Improving a minibinder against a WYL domain-containing protein

A phenylalanine on a loop marks one end of the binding site on this target, a WYL domain-containing protein from Oscillospiraceae. The site continues across helices bearing leucines, isoleucines and alanines, bordered by charged residues. All structures and binding effects described here were computed, and none was measured.

Target sequence: MSEPTHKKLRIVKLLEILQQDTDLEHPLGTNELLIRLNELGFKADRHTMARDIDVLNSQGYEVMLVKSGKQNAYYIEDRSFSLPELKILIDAVQAASFITDKKSDELIQKIAALGGSHRVCTS

Starting binder, 80 residues: MSKVAKKLRRLMKKEAKEFAKEFPPSAVRLARQLMKILLEIYDIKVEEYGLNEEEEEELMEETLKNFKKYLKKIKKLYNQ

Co-folded model of the target and the binder:
Amino acid sequence: MSEPTHKKLRIVKLLEILQQDTDLEHPLGTNELLIRLNELGFKADRHTMARDIDVLNSQGYEVMLVKSGKQNAYYIEDRSFSLPELKILIDAVQAASFITDKKSDELIQKIAALGGSHRVCTS
Amino acid sequence: MSKVAKKLRRLMKKEAKEFAKEFPPSAVRLARQLMKILLEIYDIKVEEYGLNEEEEEELMEETLKNFKKYLKKIKKLYNQ
Repeated sequence: MSEPTHKKLRIVKLLEILQQDTDLEHPLGTNELLIRLNELGFKADRHTMARDIDVLNSQGYEVMLVKSGKQNAYYIEDRSFSLPELKILIDAVQAASFITDKKSDELIQKIAALGGSHRVCTS
Repeated sequence: MSKVAKKLRRLMKKEAKEFAKEFPPSAVRLARQLMKILLEIYDIKVEEYGLNEEEEEELMEETLKNFKKYLKKIKKLYNQ
């Protein structure tokens, strides 16, 4: 196992944990994140994780640091919804048949943007 | 903002808070976005049809029913 491949997988798994399990009201502490990474087979300490988070933020993610008691904790401002999540939102708009098509299309376009800059709604 | 619109927001926030007790942050984020969208639809309908207070109450009840319906769909997505 080369060091670059192990590092890439570690960062991806860290991102997945942050996206799935954290928000402003539910940050994860440094120790909990390290425990989860080590359970997945990755060697990581506080300095390694801090560098990984710096890499994520350099790529346009928004991993935020807050204080949780005596230790630092992290959460991510996830701006993207998956396609199944977007479908639920779009279905809710389409079920509201009592608004104009123009307003409905505007809402659907807003929702499509929640999946990323290139996720245009299916017109 | 009307009394009905304020009541709707309070009731939907209560539902989202109860949902948040049982589901992970990703599901809660989706539920909060659903709430924003349904409130926007509510506001559009009130404005476009010039609804009086009684009509707003009916629309509020429908909006809340739909919010609960789609919360169930979110629960199903995250329980699998």

The binder met the target with its second and third helices. Each round mutated the working design, the best so far, and was compared with it.

1. With L34->S, E48->I, Y49->F and Y70->W in place, predicted binding fell sharply. Binder L34 had rested on target L89, while Y49 and Y70 had hydrogen-bonded to the backbone of target F98 and D91. Losing a nonpolar contact and both tyrosine hydroxyls may have contributed, but the variant could not be placed reliably. The starting design stayed.

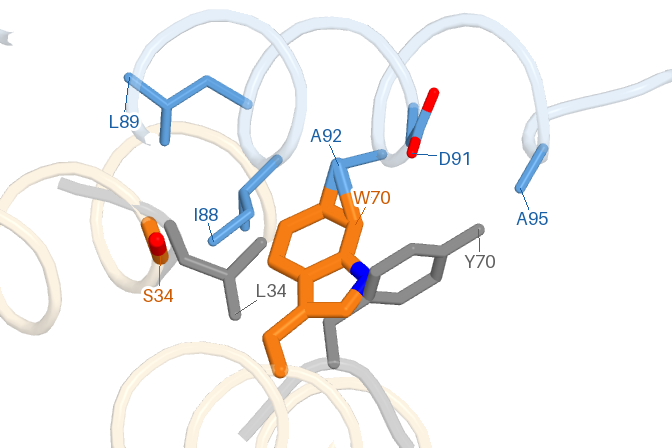
Y70->W and L34->S near target L89, D91 and A92, with old side chains gray, new ones orange and target residues blue. Here and below, any dashes link polar atoms that lie close in one sampled model; the text goes by what most predictions agree on, which may be fewer bonds.

2. Introducing L30->A, Q33->K, L38->R and Y78->W greatly lowered predicted affinity. Binder L30 had lain against target F81, E85 and L89, Q33 against F81, L89 and L114, and Y78 had hydrogen-bonded to E85. No trustworthy pose emerged, though a shorter side chain and a new charge plausibly suited this largely hydrophobic patch poorly.

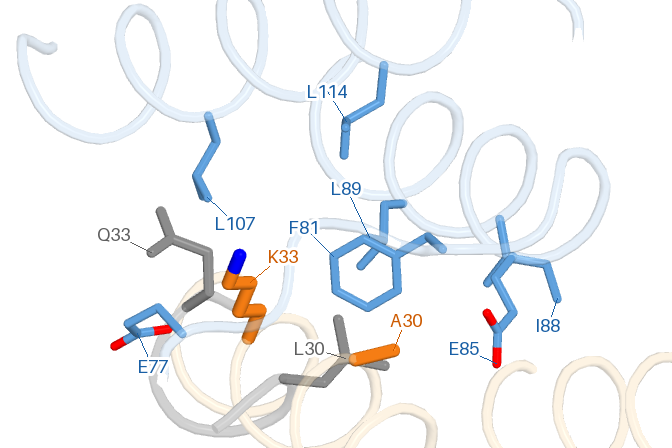
Q33->K and L30->A beside target F81, E85, L89 and L114.

3. Scoring R29->M, Q33->M, E40->Q and E48->F suggested much poorer binding. Binder R29 had hydrogen-bonded to the backbone of target S80, and E40 had formed a salt bridge with target K110. Methionine and glutamine cannot reproduce those respective interactions, but with the pose uncertain, no single mutation could be blamed.

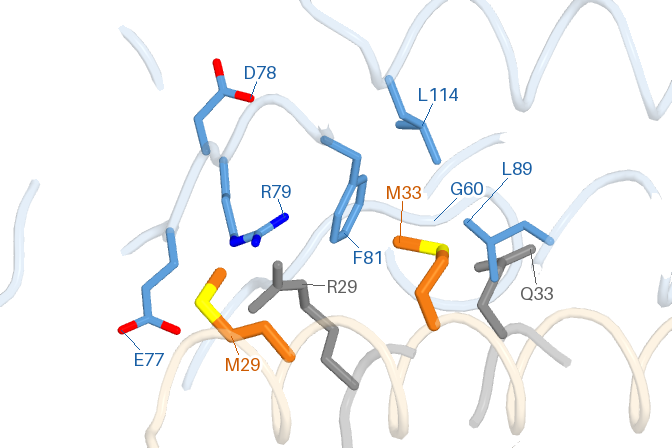
R29->M and Q33->M near target R79, F81, L89 and L114.

4. With P25->R, L30->Y and Y78->T in place, modelled binding declined. Binder P25 had made no lasting contact. Tyrosine may have fitted the leucine's place beside target F81 and L89 badly, and threonine was probably too short to reach target E85, although no dependable complex was available to check.

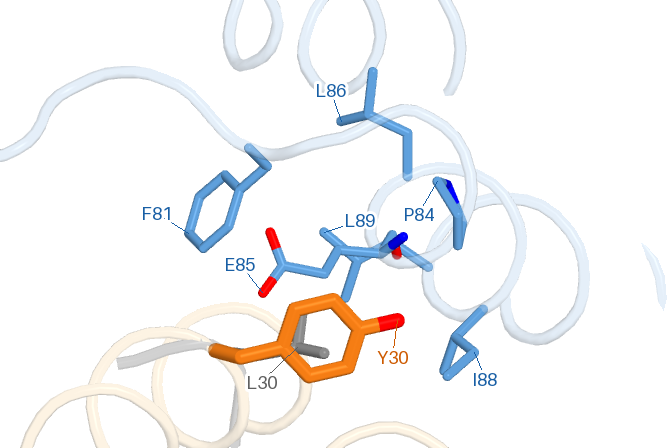
L30->Y, overlaid on the earlier pose, among target F81, E85 and L89.

5. Introducing P25->R, L30->P, E40->P and K45->H cut expected affinity severely, and the binder's placement was again unresolved. Both new prolines fell within its second helix, replacing residues that had touched target L89 and L107. Proline lacks the backbone NH that a helix needs, so distortion was a likely cause.

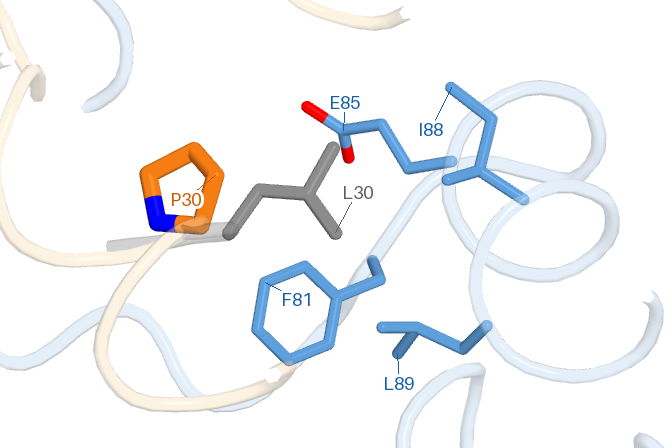
L30->P, overlaid on the earlier pose, near target F81, E85 and L89.

6. Scoring E40->R, I41->H, K45->A and I74->A pointed to far weaker binding, with no reliable pose. Binder I41 had nestled among target V93, A96, I99 and L107, a nonpolar setting ill suited to histidine. Alanine at 74 probably gave up contact with target I88, and arginine at 40 may have repelled target K110.

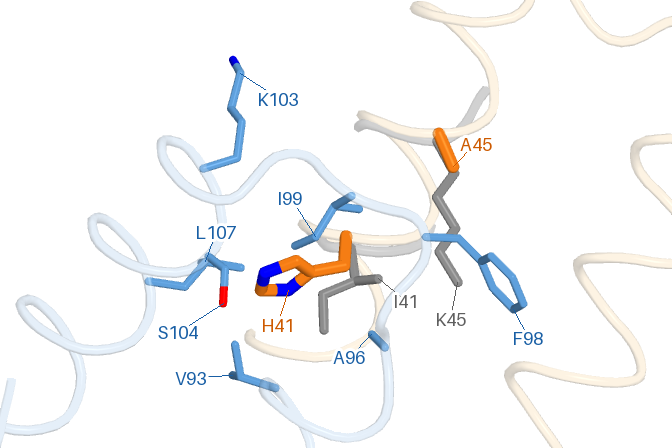
I41->H and K45->A, overlaid on the earlier pose, near target V93, A96, F98, I99 and L107.

7. With L30->N, E40->T and E62->R in place, computed binding fell. Binder E62 had only grazed target F98, so polar asparagine beside target F81 and L89, or the loss of the charge at 40, seemed likelier causes. The pose was too uncertain to decide, and the starting sequence remained the working design.

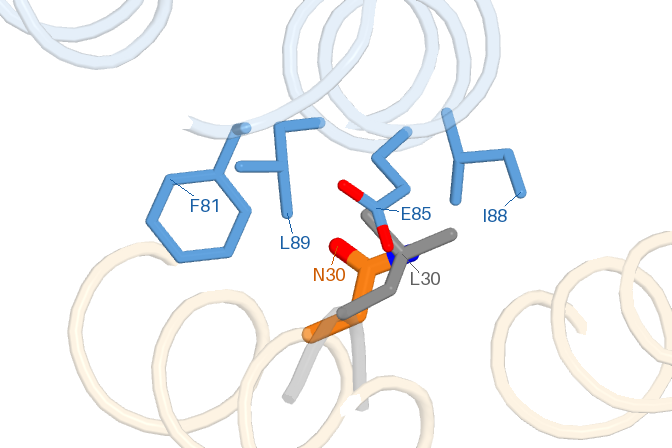
L30->N facing target F81, E85 and L89.

8. Introducing Q33->M, L38->M, N66->I and Y70->H raised predicted affinity greatly, and this variant became the working design. Binder N66 had made no stable contact, whereas I66 lay on target A95 and A96, whose small side chains leave room for a branched hydrophobic partner. Binder H70 added contact with target I88 and hydrogen-bonded to the backbone of A92 instead of D91. Binder M33 kept the glutamine's neighbors, and M38 touched the target only lightly.

Elsewhere, binder K45 took over Y49's hydrogen bond to the target F98 backbone, binder E62 and K73 gained contacts, and E40 lost its salt bridge. The added nonpolar contact from the third helix offered a plausible explanation, though no mutation was tested alone.

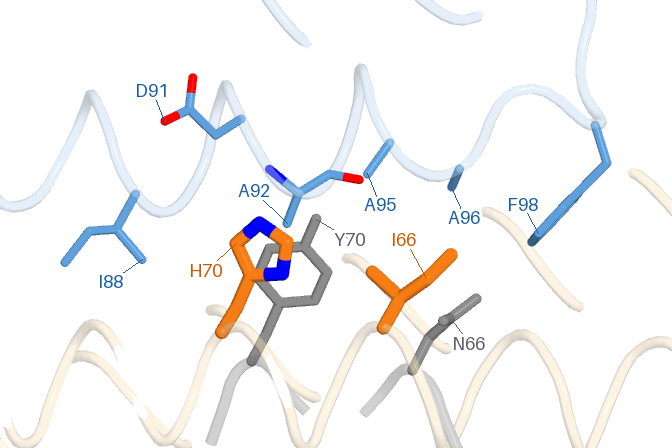
Y70->H and N66->I against target I88, D91, A92, A95 and A96.

9. Scoring S26->E, M33->A, I37->V and I66->Q suggested much poorer binding, and the pose shifted. Binder A33 no longer reached target L114, V37 lost L89, and Q66 left A95 and A96 without a steady partner. Binder E26 also lost the serine's hydrogen bonds to target Q20. Thinner hydrophobic packing along both helices probably mattered, and the round 8 design was kept.

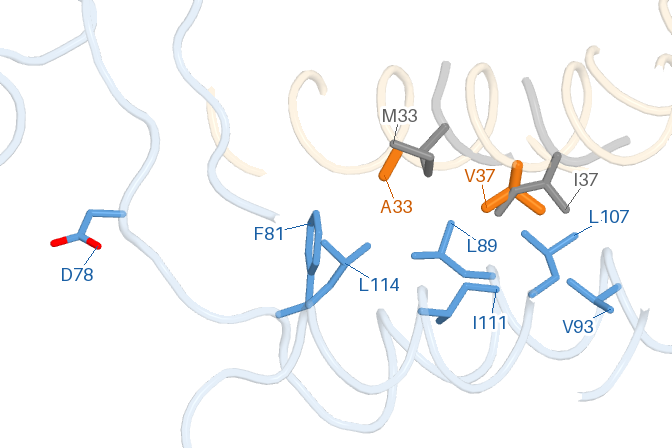
M33->A and I37->V near target F81, L89, I111 and L114.

10. With R29->K, M33->L, E48->Q and Y49->W in place, predicted binding dropped steeply. Binder K29 left target S80 and F81 for T22, D23 and R79, and L33 fell short of L114. Neutral Q48 lost the glutamate's salt bridge to target K103, while W49 merely brushed F98. Even conservative swaps could evidently redirect contacts.

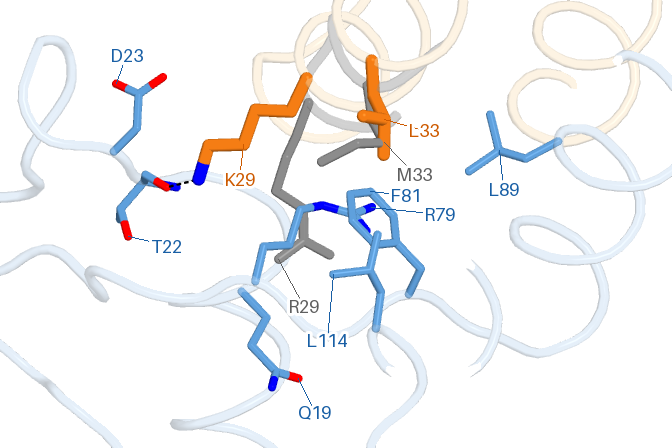
R29->K and M33->L near target T22, D23, R79, F81 and L114.

11. Introducing S26->G, E56->Q and H70->F lowered modelled affinity. Binder F70 touched target D91, A92 and A95, but lost I88 and, lacking a polar ring atom, the hydrogen bond to A92. Binder G26 kept only a backbone link to target Q20, and position 56 stayed off the interface. Either lost side-chain hydrogen bond may have contributed.

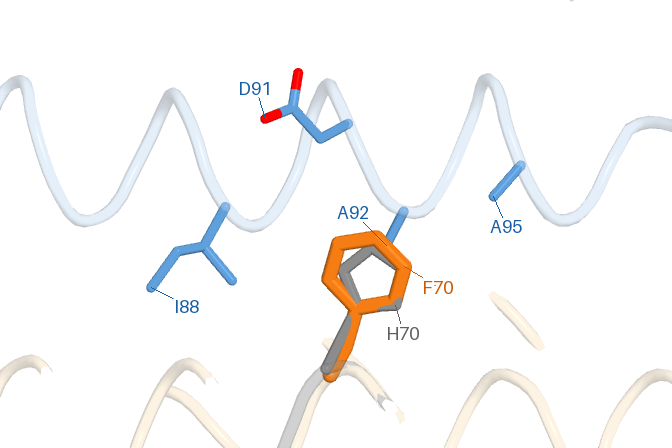
H70->F beside target I88, D91, A92 and A95.

12. Scoring E40->D, K45->E and E62->R indicated far weaker binding. The shorter binder D40 lost already faint contacts with target L107 and K110. Binder E45 still touched target F98 but moved its backbone hydrogen bond to I99, and R62 stayed on F98. These modest changes did not explain so large a drop.

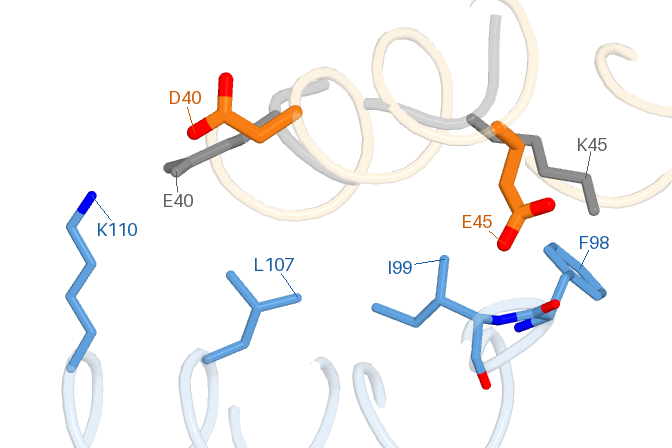
K45->E and E40->D near target F98, I99, L107 and K110.

13. With D43->L, K45->A and Y49->Q in place, predicted binding rose, and this variant became the working design. Binder A45 still touched target F98 but gave up the hydrogen bond to its backbone. Binder Q49 supplied that bond, where the tyrosine had only skimmed target T100; a flexible amide suits an exposed loop backbone. Binder L43 made no steady contact, though leucine may have stabilized the helix, and E48 lost its salt bridge. The credit could not be divided.

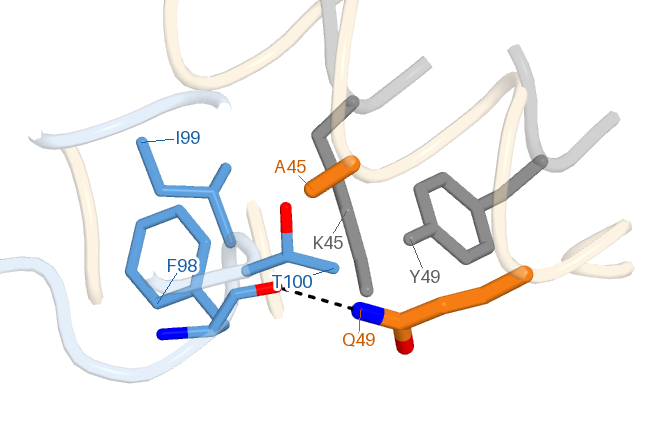
K45->A and Y49->Q beside target F98, I99 and T100.

14. Introducing P24->A, L30->E, A45->V and K73->R reduced expected affinity drastically and left no credible pose. Binder A45 and K73 had touched target F98 and I88, while P24 lay in a loop without steady contact. Glutamate at 30 was a natural suspect, since it would bring negative charge beside target E85 and the nonpolar F81 and L89.

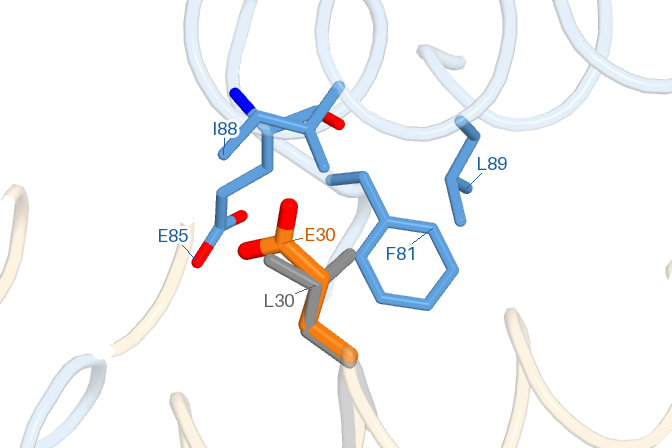
L30->E, overlaid on the earlier pose, near target F81, E85 and L89.

15. Scoring S26->A, M33->Q, A45->Q and M60->L suggested essentially unchanged binding, so the round 13 design stayed. Binder Q33 reached target F81, L89 and L114 as methionine had, hinting that reach mattered more there than hydrophobicity. Binder Q45 took over the bond to the target F98 backbone from Q49, and E40 regained its salt bridge. Positions 26 and 60 contributed little or no contact.

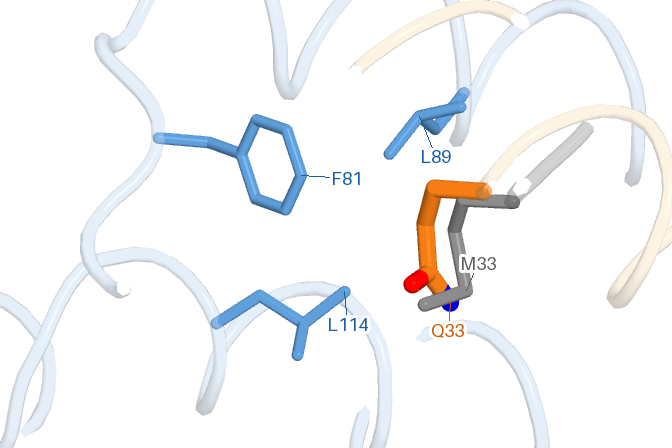
M33->Q against target F81, L89 and L114.

16. With A27->G, L30->V and L34->F in place, computed binding fell markedly. Binder V30 lost target L89, as did the unmutated M33, although F34 kept it and added A92. The bulky ring may have disturbed packing around L89, and glycine at 27, which had no steady target contact, may have loosened the helix.

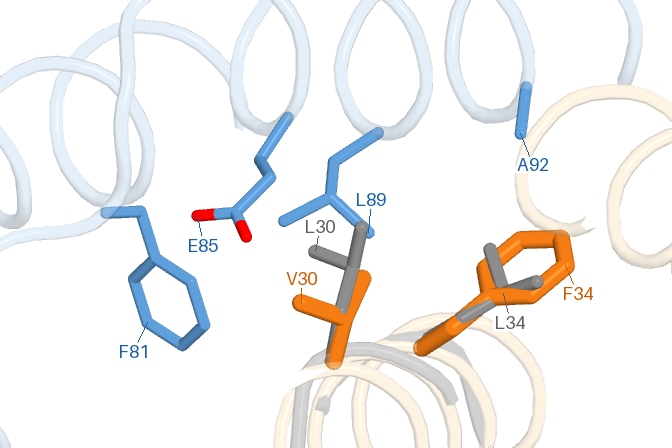
L30->V and L34->F near target F81, E85, L89 and A92, with the old binder overlaid on the new pose.

The round 13 design was the best overall, with a confidently modelled interface and far stronger predicted binding than the start. It carried Q33->M, L38->M, N66->I and Y70->H from round 8, together with D43->L, K45->A and Y49->Q.

Final binder: MSKVAKKLRRLMKKEAKEFAKEFPPSAVRLARMLMKIMLEIYLIAVEEQGLNEEEEEELMEETLKIFKKHLKKIKKLYNQ

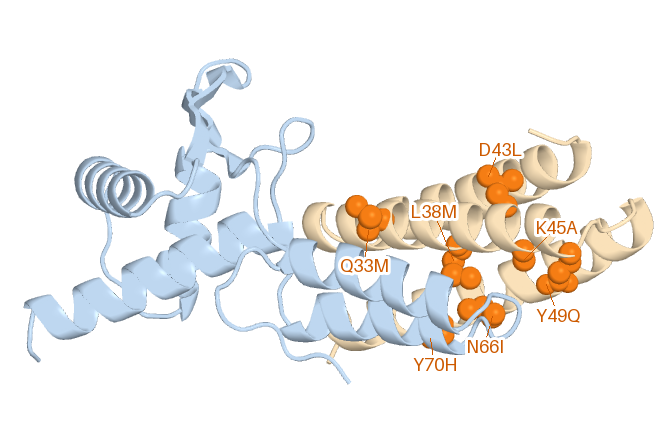
The final complex, with the target pale blue, the binder pale orange and side chains that differ from the start shown as orange spheres.

The predictions favored a hydrophobic face on the binder's second helix: L30, L34 and I37 around target L89, and I41 among target V93, A96, I99 and L107. Every variant that replaced L30 fared worse, though always alongside other mutations. Binder position 33 appeared to need a long, uncharged side chain reaching target L114, such as methionine or glutamine, with R29 retained beside target F81 and E40 beside L107.

On the third helix, the predictions favored isoleucine at 66 over target A95 and A96, histidine at 70 against D91 and A92, I74 and L77 on I88, and Y78 bonding to E85. At target F98, they favored packing around the residue and a hydrogen bond to its backbone, which binder position 45 or 49 could supply. The salt bridges to target K103 and K110 appeared dispensable. They argued against shortened or charged side chains on the hydrophobic face, larger rings at 30, 34 or 70, and proline or glycine within the second helix.